The binder, a nanobody, covered a largely hydrophobic patch on the helices of PPP5C, a protein phosphatase from Ecdysozoa. Nothing was measured in the laboratory: the structures and the effects on binding were all computational predictions.

Target sequence: MTTPVREEDKKRAEEFKQQANKHFQEEHYNYAIECYTKAIEIDPSNAVYYANRSIANLRLESFGYALEDASKSIEIDRTYLKAYYRRAAAYMALGKFKFALKDYEAVS

Starting nanobody: QVQLVESGGGLVQAGGSLRLSCAASGFTFSIFYMAWYRQAPGKEREWVAAINTRTGSTKYADSVKGRFTISRDNAKNTVYLQMNSLKPEDTAVYYCYVIDYRVYWGQGTQVTVSA

Structure prediction before any mutation:
Amino acid sequence: MTTPVREEDKKRAEEFKQQANKHFQEEHYNYAIECYTKAIEIDPSNAVYYANRSIANLRLESFGYALEDASKSIEIDRTYLKAYYRRAAAYMALGKFKFALKDYEAVS
Amino acid sequence: QVQLVESGGGLVQAGGSLRLSCAASGFTFSIFYMAWYRQAPGKEREWVAAINTRTGSTKYADSVKGRFTISRDNAKNTVYLQMNSLKPEDTAVYYCYVIDYRVYWGQGTQVTVSA
Repeated sequence: MTTPVREEDKKRAEEFKQQANKHFQEEHYNYAIECYTKAIEIDPSNAVYYANRSIANLRLESFGYALEDASKSIEIDRTYLKAYYRRAAAYMALGKFKFALKDYEAVS
Repeated sequence: QVQLVESGGGLVQAGGSLRLSCAASGFTFSIFYMAWYRQAPGKEREWVAAINTRTGSTKYADSVKGRFTISRDNAKNTVYLQMNSLKPEDTAVYYCYVIDYRVYWGQGTQVTVSA
């Protein structure tokens, strides 16, 4: 028997994402990360939440964390093109320029 | 619609200088990095230099450190690559990349360095 994320819980996760997005727009990236993390705790199979947390970590120059989150997003949904852009940006910042280019070329 | 236009390439003698420009337009979001990559015939494209457009922090490939300088003009939404002490091995098509949510790049500008 599978126990998918309940509809009520999906709504809570989405509310945290919306709150995180508002913090992100206000450039309060630590608060955005906190809210994305709460969304992930509720619905850990949503690739978008990880990709959004990845870009918040990029803004804080937390490039190792940004790489981890983008990679997790890709593991969940290999077709979510935005996550490849986020991973490429993290690779760039970490000096992994050949890996970054491969991610860029894969989505072009 | 995002557009990137590279310019400033050309033919130059070894030891000479060129200044490349990359004008960016059509963005609806903050740009994180702008970067230069290059591709010589028969070789894989390689990274050359990058600038964080929010902080002004710069990074360079080892092969160009001390010879190339990346800079920006926020008023013109343009980045530059000043290339000094050019070598024949710098011969390549140079591409400007913009990195944020997505990656955009232009058509490239040819740099040819003759002995």

Numbering runs sequentially along each chain, not by an antibody scheme. At the start, the binder's CDR3 lay against target I55, Y85, A89, M92, L101 and Y104, with Y33 of CDR1 on target A93 and framework residues around target M92, F97 and L101. Each candidate was built on the best design so far, and its substitutions were dropped unless it improved on that design.

Introduced into the starting design, F32I and I99L produced a predicted loss in binding. Binder F32, in CDR1, had no stable contact, while I99, in CDR3, sat against target A89, M92 and Y104. Leucine branches differently and may have fitted that patch less well, but the candidate could not be placed reliably and neither substitution was tested alone.

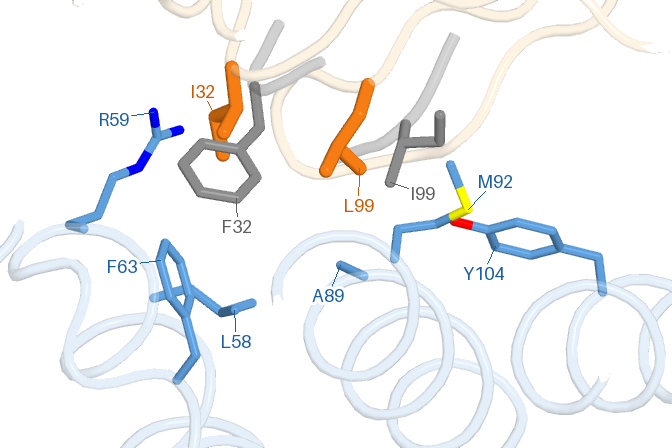
F32I and I99L near target R59, A89, M92 and Y104, with old side chains in gray, new ones in orange and target residues in blue. Dashes in these pictures mark polar contacts in a single prediction; the discussion ignores those that don't recur across predictions.

Under Y101F, the modelled interface became neither stronger nor weaker. This CDR3 tyrosine had rested on target I55. The new binding mode was uncertain, but the result suggested that its hydroxyl contributed little.

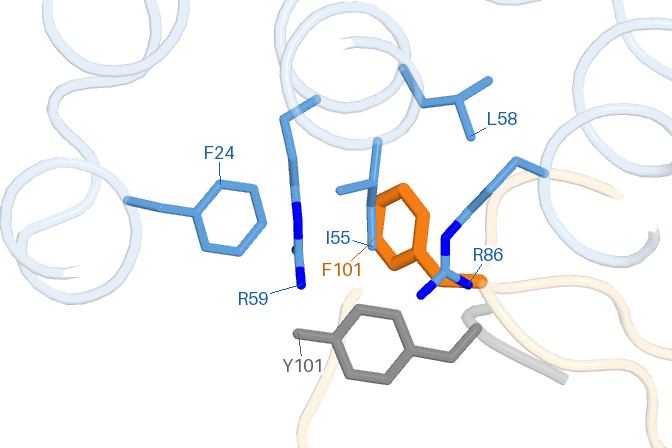
Y101F with target F24, I55 and R86.

After Y101W, the binder was predicted to hold the target about as tightly as before. A larger ring beside target I55 brought no evident benefit, and again the complex could not be modelled with confidence.

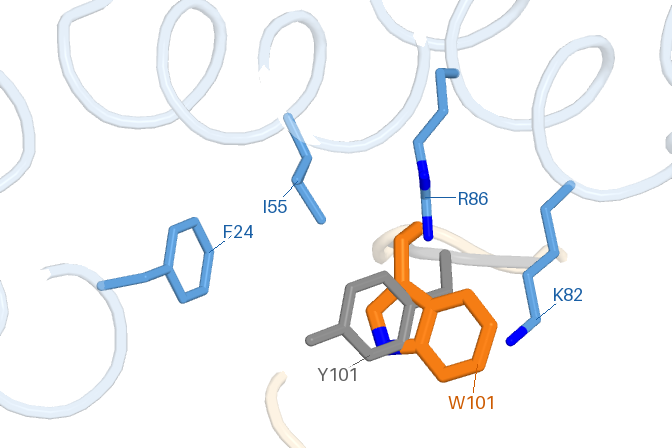
Y101W, overlaid on the earlier pose, with target F24, I55 and R86.

When Y33F and Y97W were introduced, computed binding stayed about the same. Binder F33 still touched target A93, and W97, in CDR3, still lay against target L101 and Y104. Binder F32 also reached target R59, but exchanging one aromatic ring for another at both positions gave no net gain.

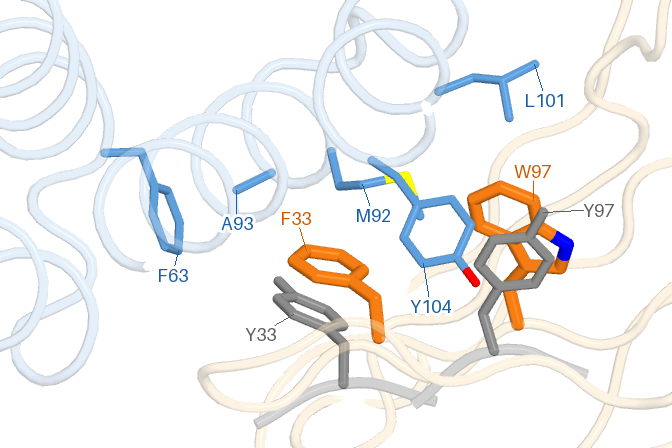
Y33F and Y97W with target A93, L101 and Y104.

The binder with F29S and A50W was predicted to outbind the starting design by a wide margin. Its position 29, in CDR1, made no lasting contact with either side chain. In CDR2, A50 had only grazed target M92, whereas W50 lay against target E61 and F63.

The nanobody also shifted. Its F32 met target Y29 and R59, and its Y33 hydrogen-bonded to the backbone of target L58, while its Y37 left target L101 and its Y97 left L101 and Y104. The broad tryptophan ring plausibly supplied surface that alanine could not, although the substitutions were not separated. Both were carried forward in the new best design so far.

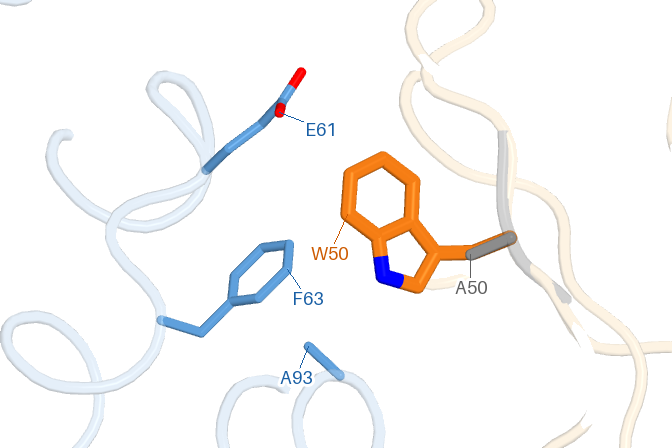
A50W with target E61, F63 and A93, the old binder overlaid on the new pose.

Added to that design, N52H and S57D produced a large predicted loss in binding. Both CDR2 residues had hydrogen-bonded to target E61. H52 kept its bond, but D57 did not, perhaps because the two carboxylates repelled each other. The binder moved, bringing its Y37 onto target M92 but pulling its F32 off target Y29 and its Y33 off target L58.

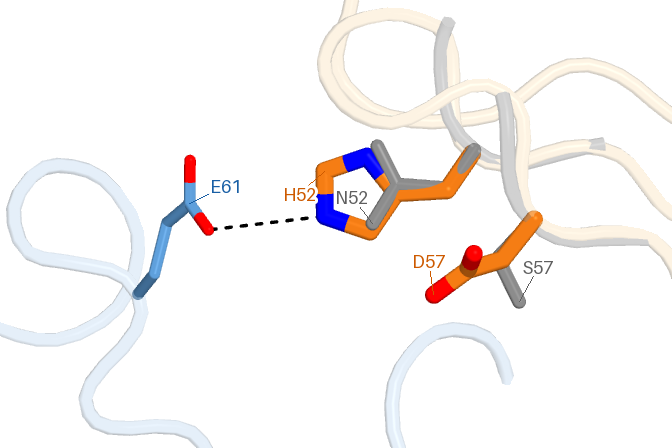
N52H and S57D with target E61, the old binder overlaid on the new pose.

Under F32E, the modelled interface became much weaker. The binder's phenylalanine had lain against target Y29 and R59, and no reliable pose emerged without it. Although glutamate could in principle pair with R59, this spot appeared to suit a ring better than a negative charge.

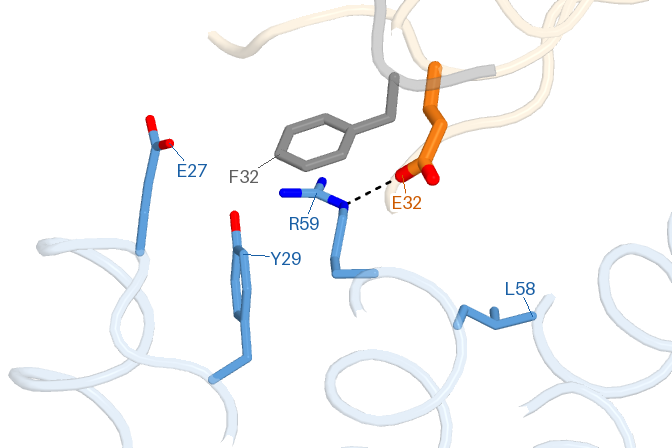
F32E with target E27, Y29, L58 and R59.

After F32Y and Y33R, the binder was expected to hold the target far more loosely. Besides altering the ring beside target Y29 and R59, this removed binder Y33, which by now touched target L58, E61 and F63 and hydrogen-bonded to the backbone of L58 and E61. A flexible arginine may have been unable to do both jobs, but the pose was unresolved and the cost could not be divided.

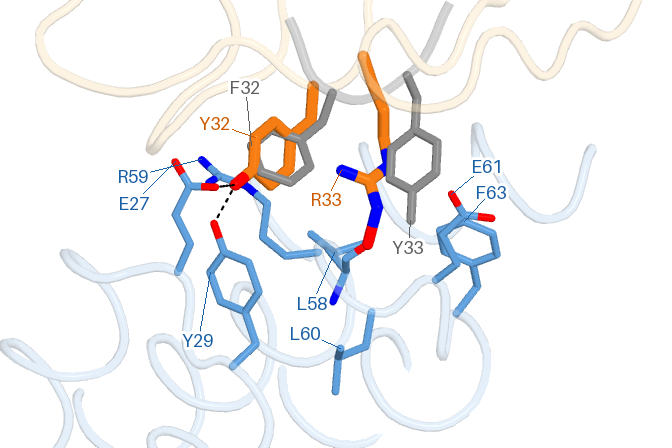
F32Y and Y33R with target Y29, L58, R59, E61 and F63.

When F32V and Y97W were introduced, predicted binding weakened sharply, leaving no dependable model of the complex. Valine offered less surface to target Y29 and R59. Tryptophan lacked the hydroxyl of binder Y97, which had hydrogen-bonded to the backbone of target M92 and rested against M92 and F97. Either change could have been responsible.

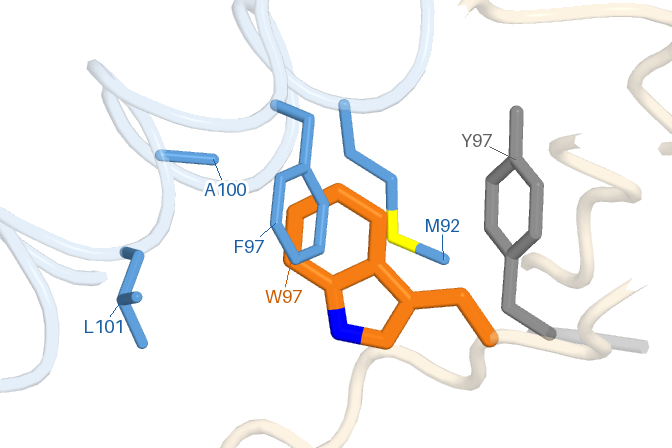
Y97W with target M92, F97 and L101.

The binder with I99M fell far short of the best design so far in predicted binding. Its isoleucine had nestled against target A89, M92 and A93. The new contacts were uncertain, but a compact, beta-branched side chain probably suited this patch better than long, flexible methionine.

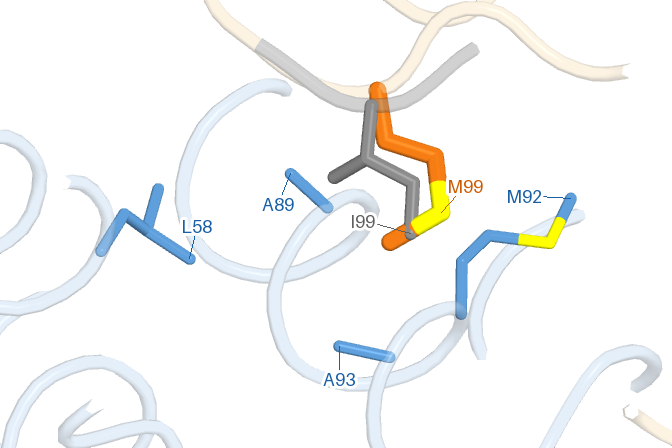
I99M with target L58, A89, M92 and A93.

Introduced alone, D100R produced a large loss in computed binding. Binder D100, in CDR3, had formed a salt bridge with target R59. Reversing the charge would remove that pairing and bring two positive groups together, a likely explanation even though the candidate had no well-defined pose.

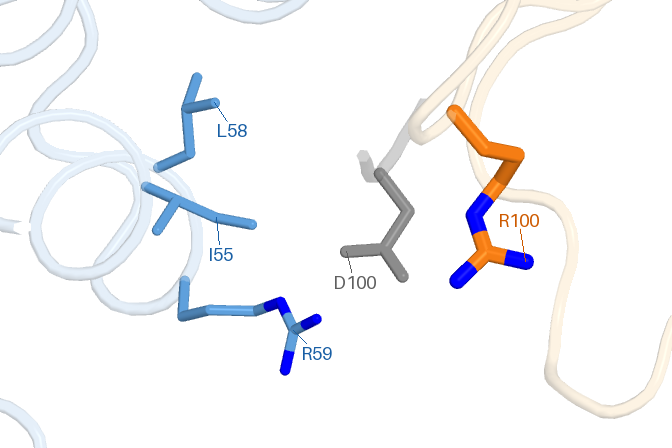
D100R with target I55, L58 and R59.

Under S57D by itself, the predicted interface became weaker. The hydrogen bond to target E61 again disappeared and the binder shifted. Its Y37 and W50 found new contacts around target F97, but its F32 left target Y29 and its Y33 lost its hold on E61. The drop was smaller than with N52H present, suggesting that the histidine had carried a cost of its own.

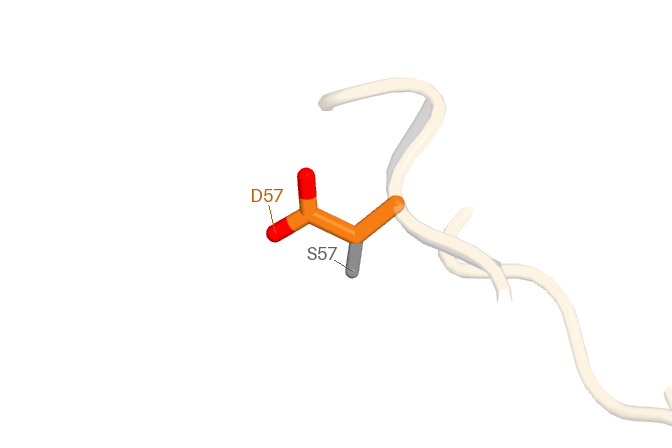
S57D, with the old binder overlaid on the new pose and no target residue close enough to draw.

After Y101I, the binder was predicted to hold the target far more tightly. Like the tyrosine, I101 touched target I55 and R86 and hydrogen-bonded to R86 through its own backbone. In the framework, Y37 gained contact and a hydrogen bond with target M92, and E44 reached target K98, while W47 left target F97 and W105 left target L101.

The local contacts did not explain the gain, though the smaller side chain may have let the nanobody settle more closely. Y101I joined F29S and A50W in the best design so far.

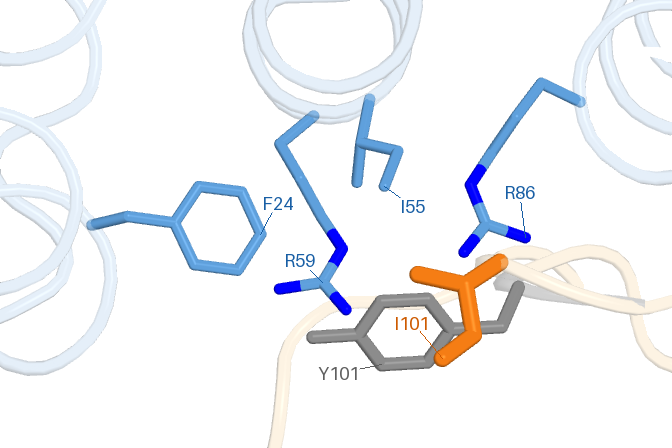
Y101I with target F24, I55, R59 and R86.

When W50Q and D100N were introduced, computed binding weakened greatly, and the binder could not be positioned with any certainty. The pair removed both the ring against target E61 and F63 and the charge that paired with target R59. Neutral amides seemed poor replacements, though their separate effects were unknown.

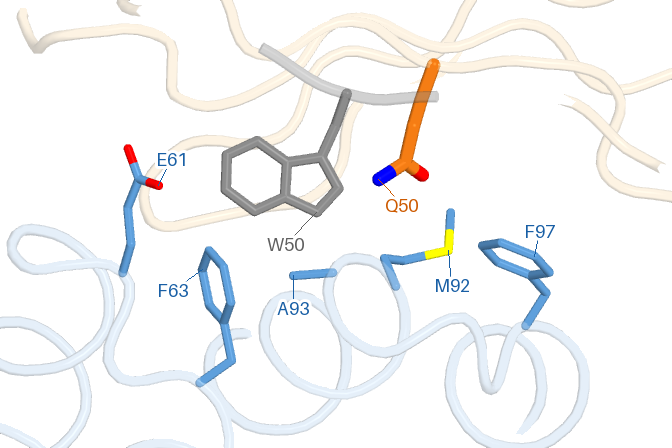
W50Q with target E61, F63 and A93.

The binder with W50H was predicted to underperform the best design so far by a wide margin. Histidine only brushed target F63 and A93, and binder Y33 lost its contacts with target L58 and its hydrogen bond to E61. This single substitution suggested that the large ring at position 50 both covered the target and helped seat Y33.

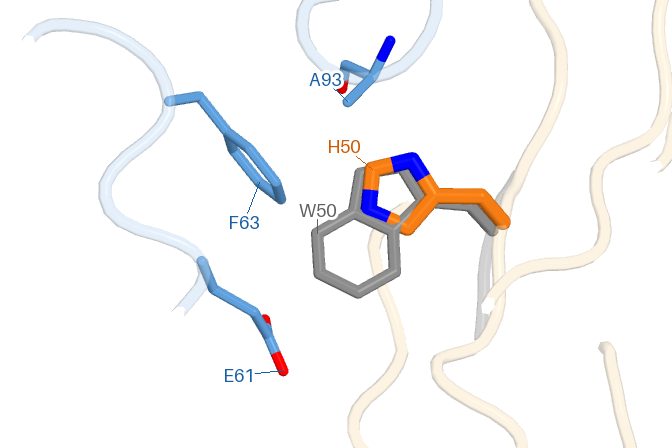
W50H with target E61, F63 and A93.

Introduced together, S57L and D100S were not separable from one another in effect.

Introduced together, S57D and V103T produced a large predicted loss in binding, with no trustworthy pose. Binder S57 now made only glancing contact with target E61. V103, in CDR3, lay against target A89, M92 and Y104, with a backbone hydrogen bond to Y104. Threonine would put a polar group in that hydrophobic spot, but S57D had already been unfavorable alone, so the cost of V103T remained unclear.

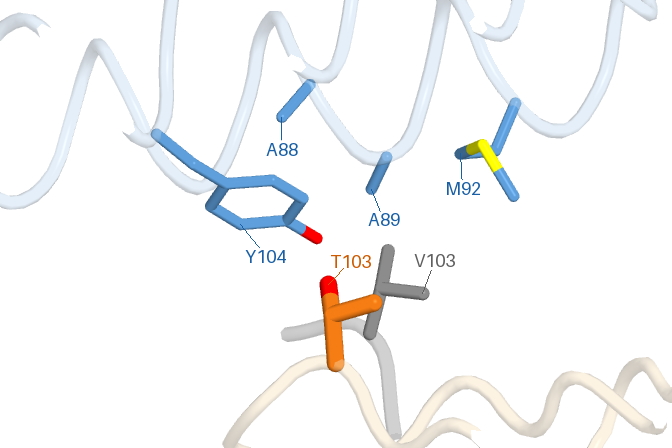
V103T, overlaid on the earlier pose, with target A89, M92 and Y104.

Under S57L and D100S, the modelled interface became far weaker, and its geometry was uncertain. Leucine placed a nonpolar group near target E61, and serine could not keep the salt bridge to target R59. The result was consistent with a need for the acid at binder position 100, without isolating it.

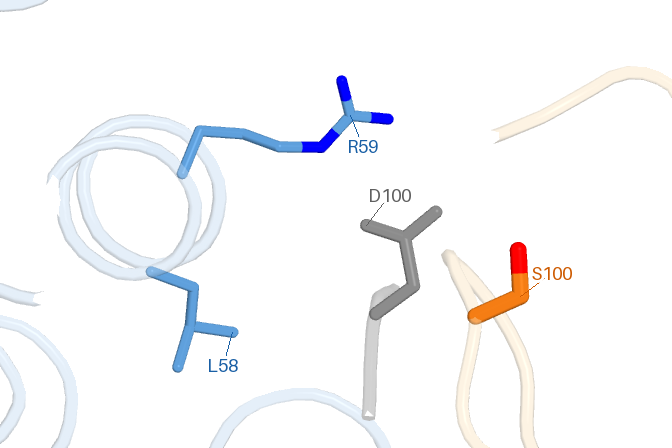
D100S with target L58 and R59.

After Y33R and I101Y, the binder was expected to hold the target much more loosely, and no clear binding mode was found. Binder Y33 had hydrogen-bonded to the backbone of target L58, R59 and E61 while also touching F63. Losing it was plausibly costly, but I101Y undid an earlier gain beside target I55 and R86, which could itself account for the drop.

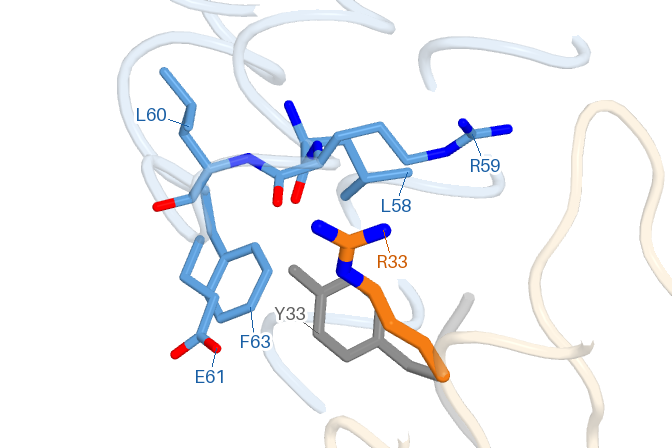
Y33R, overlaid on the earlier pose, with target L58, R59, E61 and F63.

When I31E was introduced, predicted binding weakened greatly. Binder I31, in CDR1, had no persistent contact, whereas the glutamate reached target R59. However, the binder shifted, and its Y33 lost side-chain contact with target L58 and E61 along with its hydrogen bond to E61. The new contact apparently came at the expense of more useful ones.

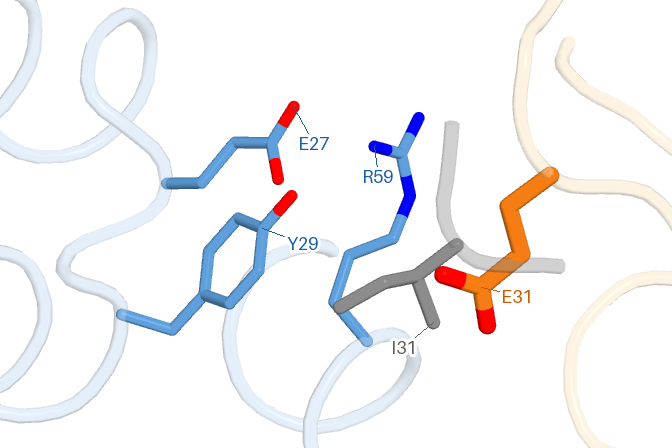
I31E with target E27, Y29 and R59.

The best design overall carried F29S, A50W and Y101I. It was predicted to bind far better than the starting nanobody, and its interface was modelled with confidence.

Final nanobody: QVQLVESGGGLVQAGGSLRLSCAASGFTSSIFYMAWYRQAPGKEREWVAWINTRTGSTKYADSVKGRFTISRDNAKNTVYLQMNSLKPEDTAVYYCYVIDIRVYWGQGTQVTVSA

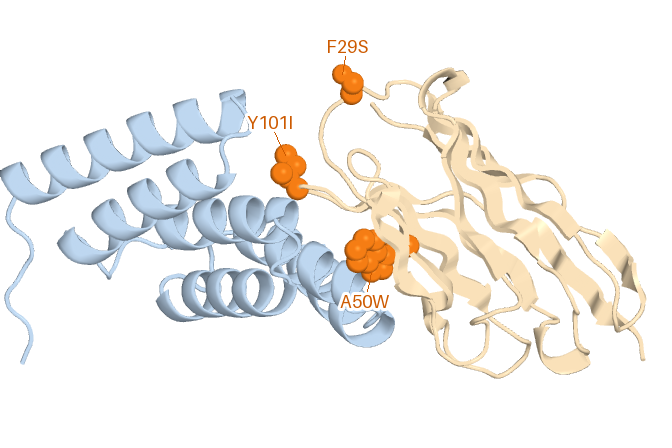
The final complex, with the target in pale blue, the binder in pale orange and the side chains that differ from the start as orange spheres.

For this target, the predictions favored large aromatic residues around target L58, E61 and F63: tryptophan at binder position 50 and tyrosine at 33, where it could bond to exposed backbone. They favored compact, branched hydrophobic residues in CDR3, with I99 and V103 over target A89 and M92, and I101 against target I55 and R86. Binder Y37 and Y97 covered target M92 and F97. Polar contacts bordered this core, with binder D100 paired with target R59, N52 bonded to target E61, and E44, which was never varied, paired with target K98.

The predictions argued against a smaller residue at binder position 50, methionine at 99, a positive charge at 100, and acids at 31, 32 or 57. Exchanging aromatic rings at 101 brought no gain in the starting pose, and new contacts were unhelpful in candidates that pulled binder Y33 away from the target's backbone.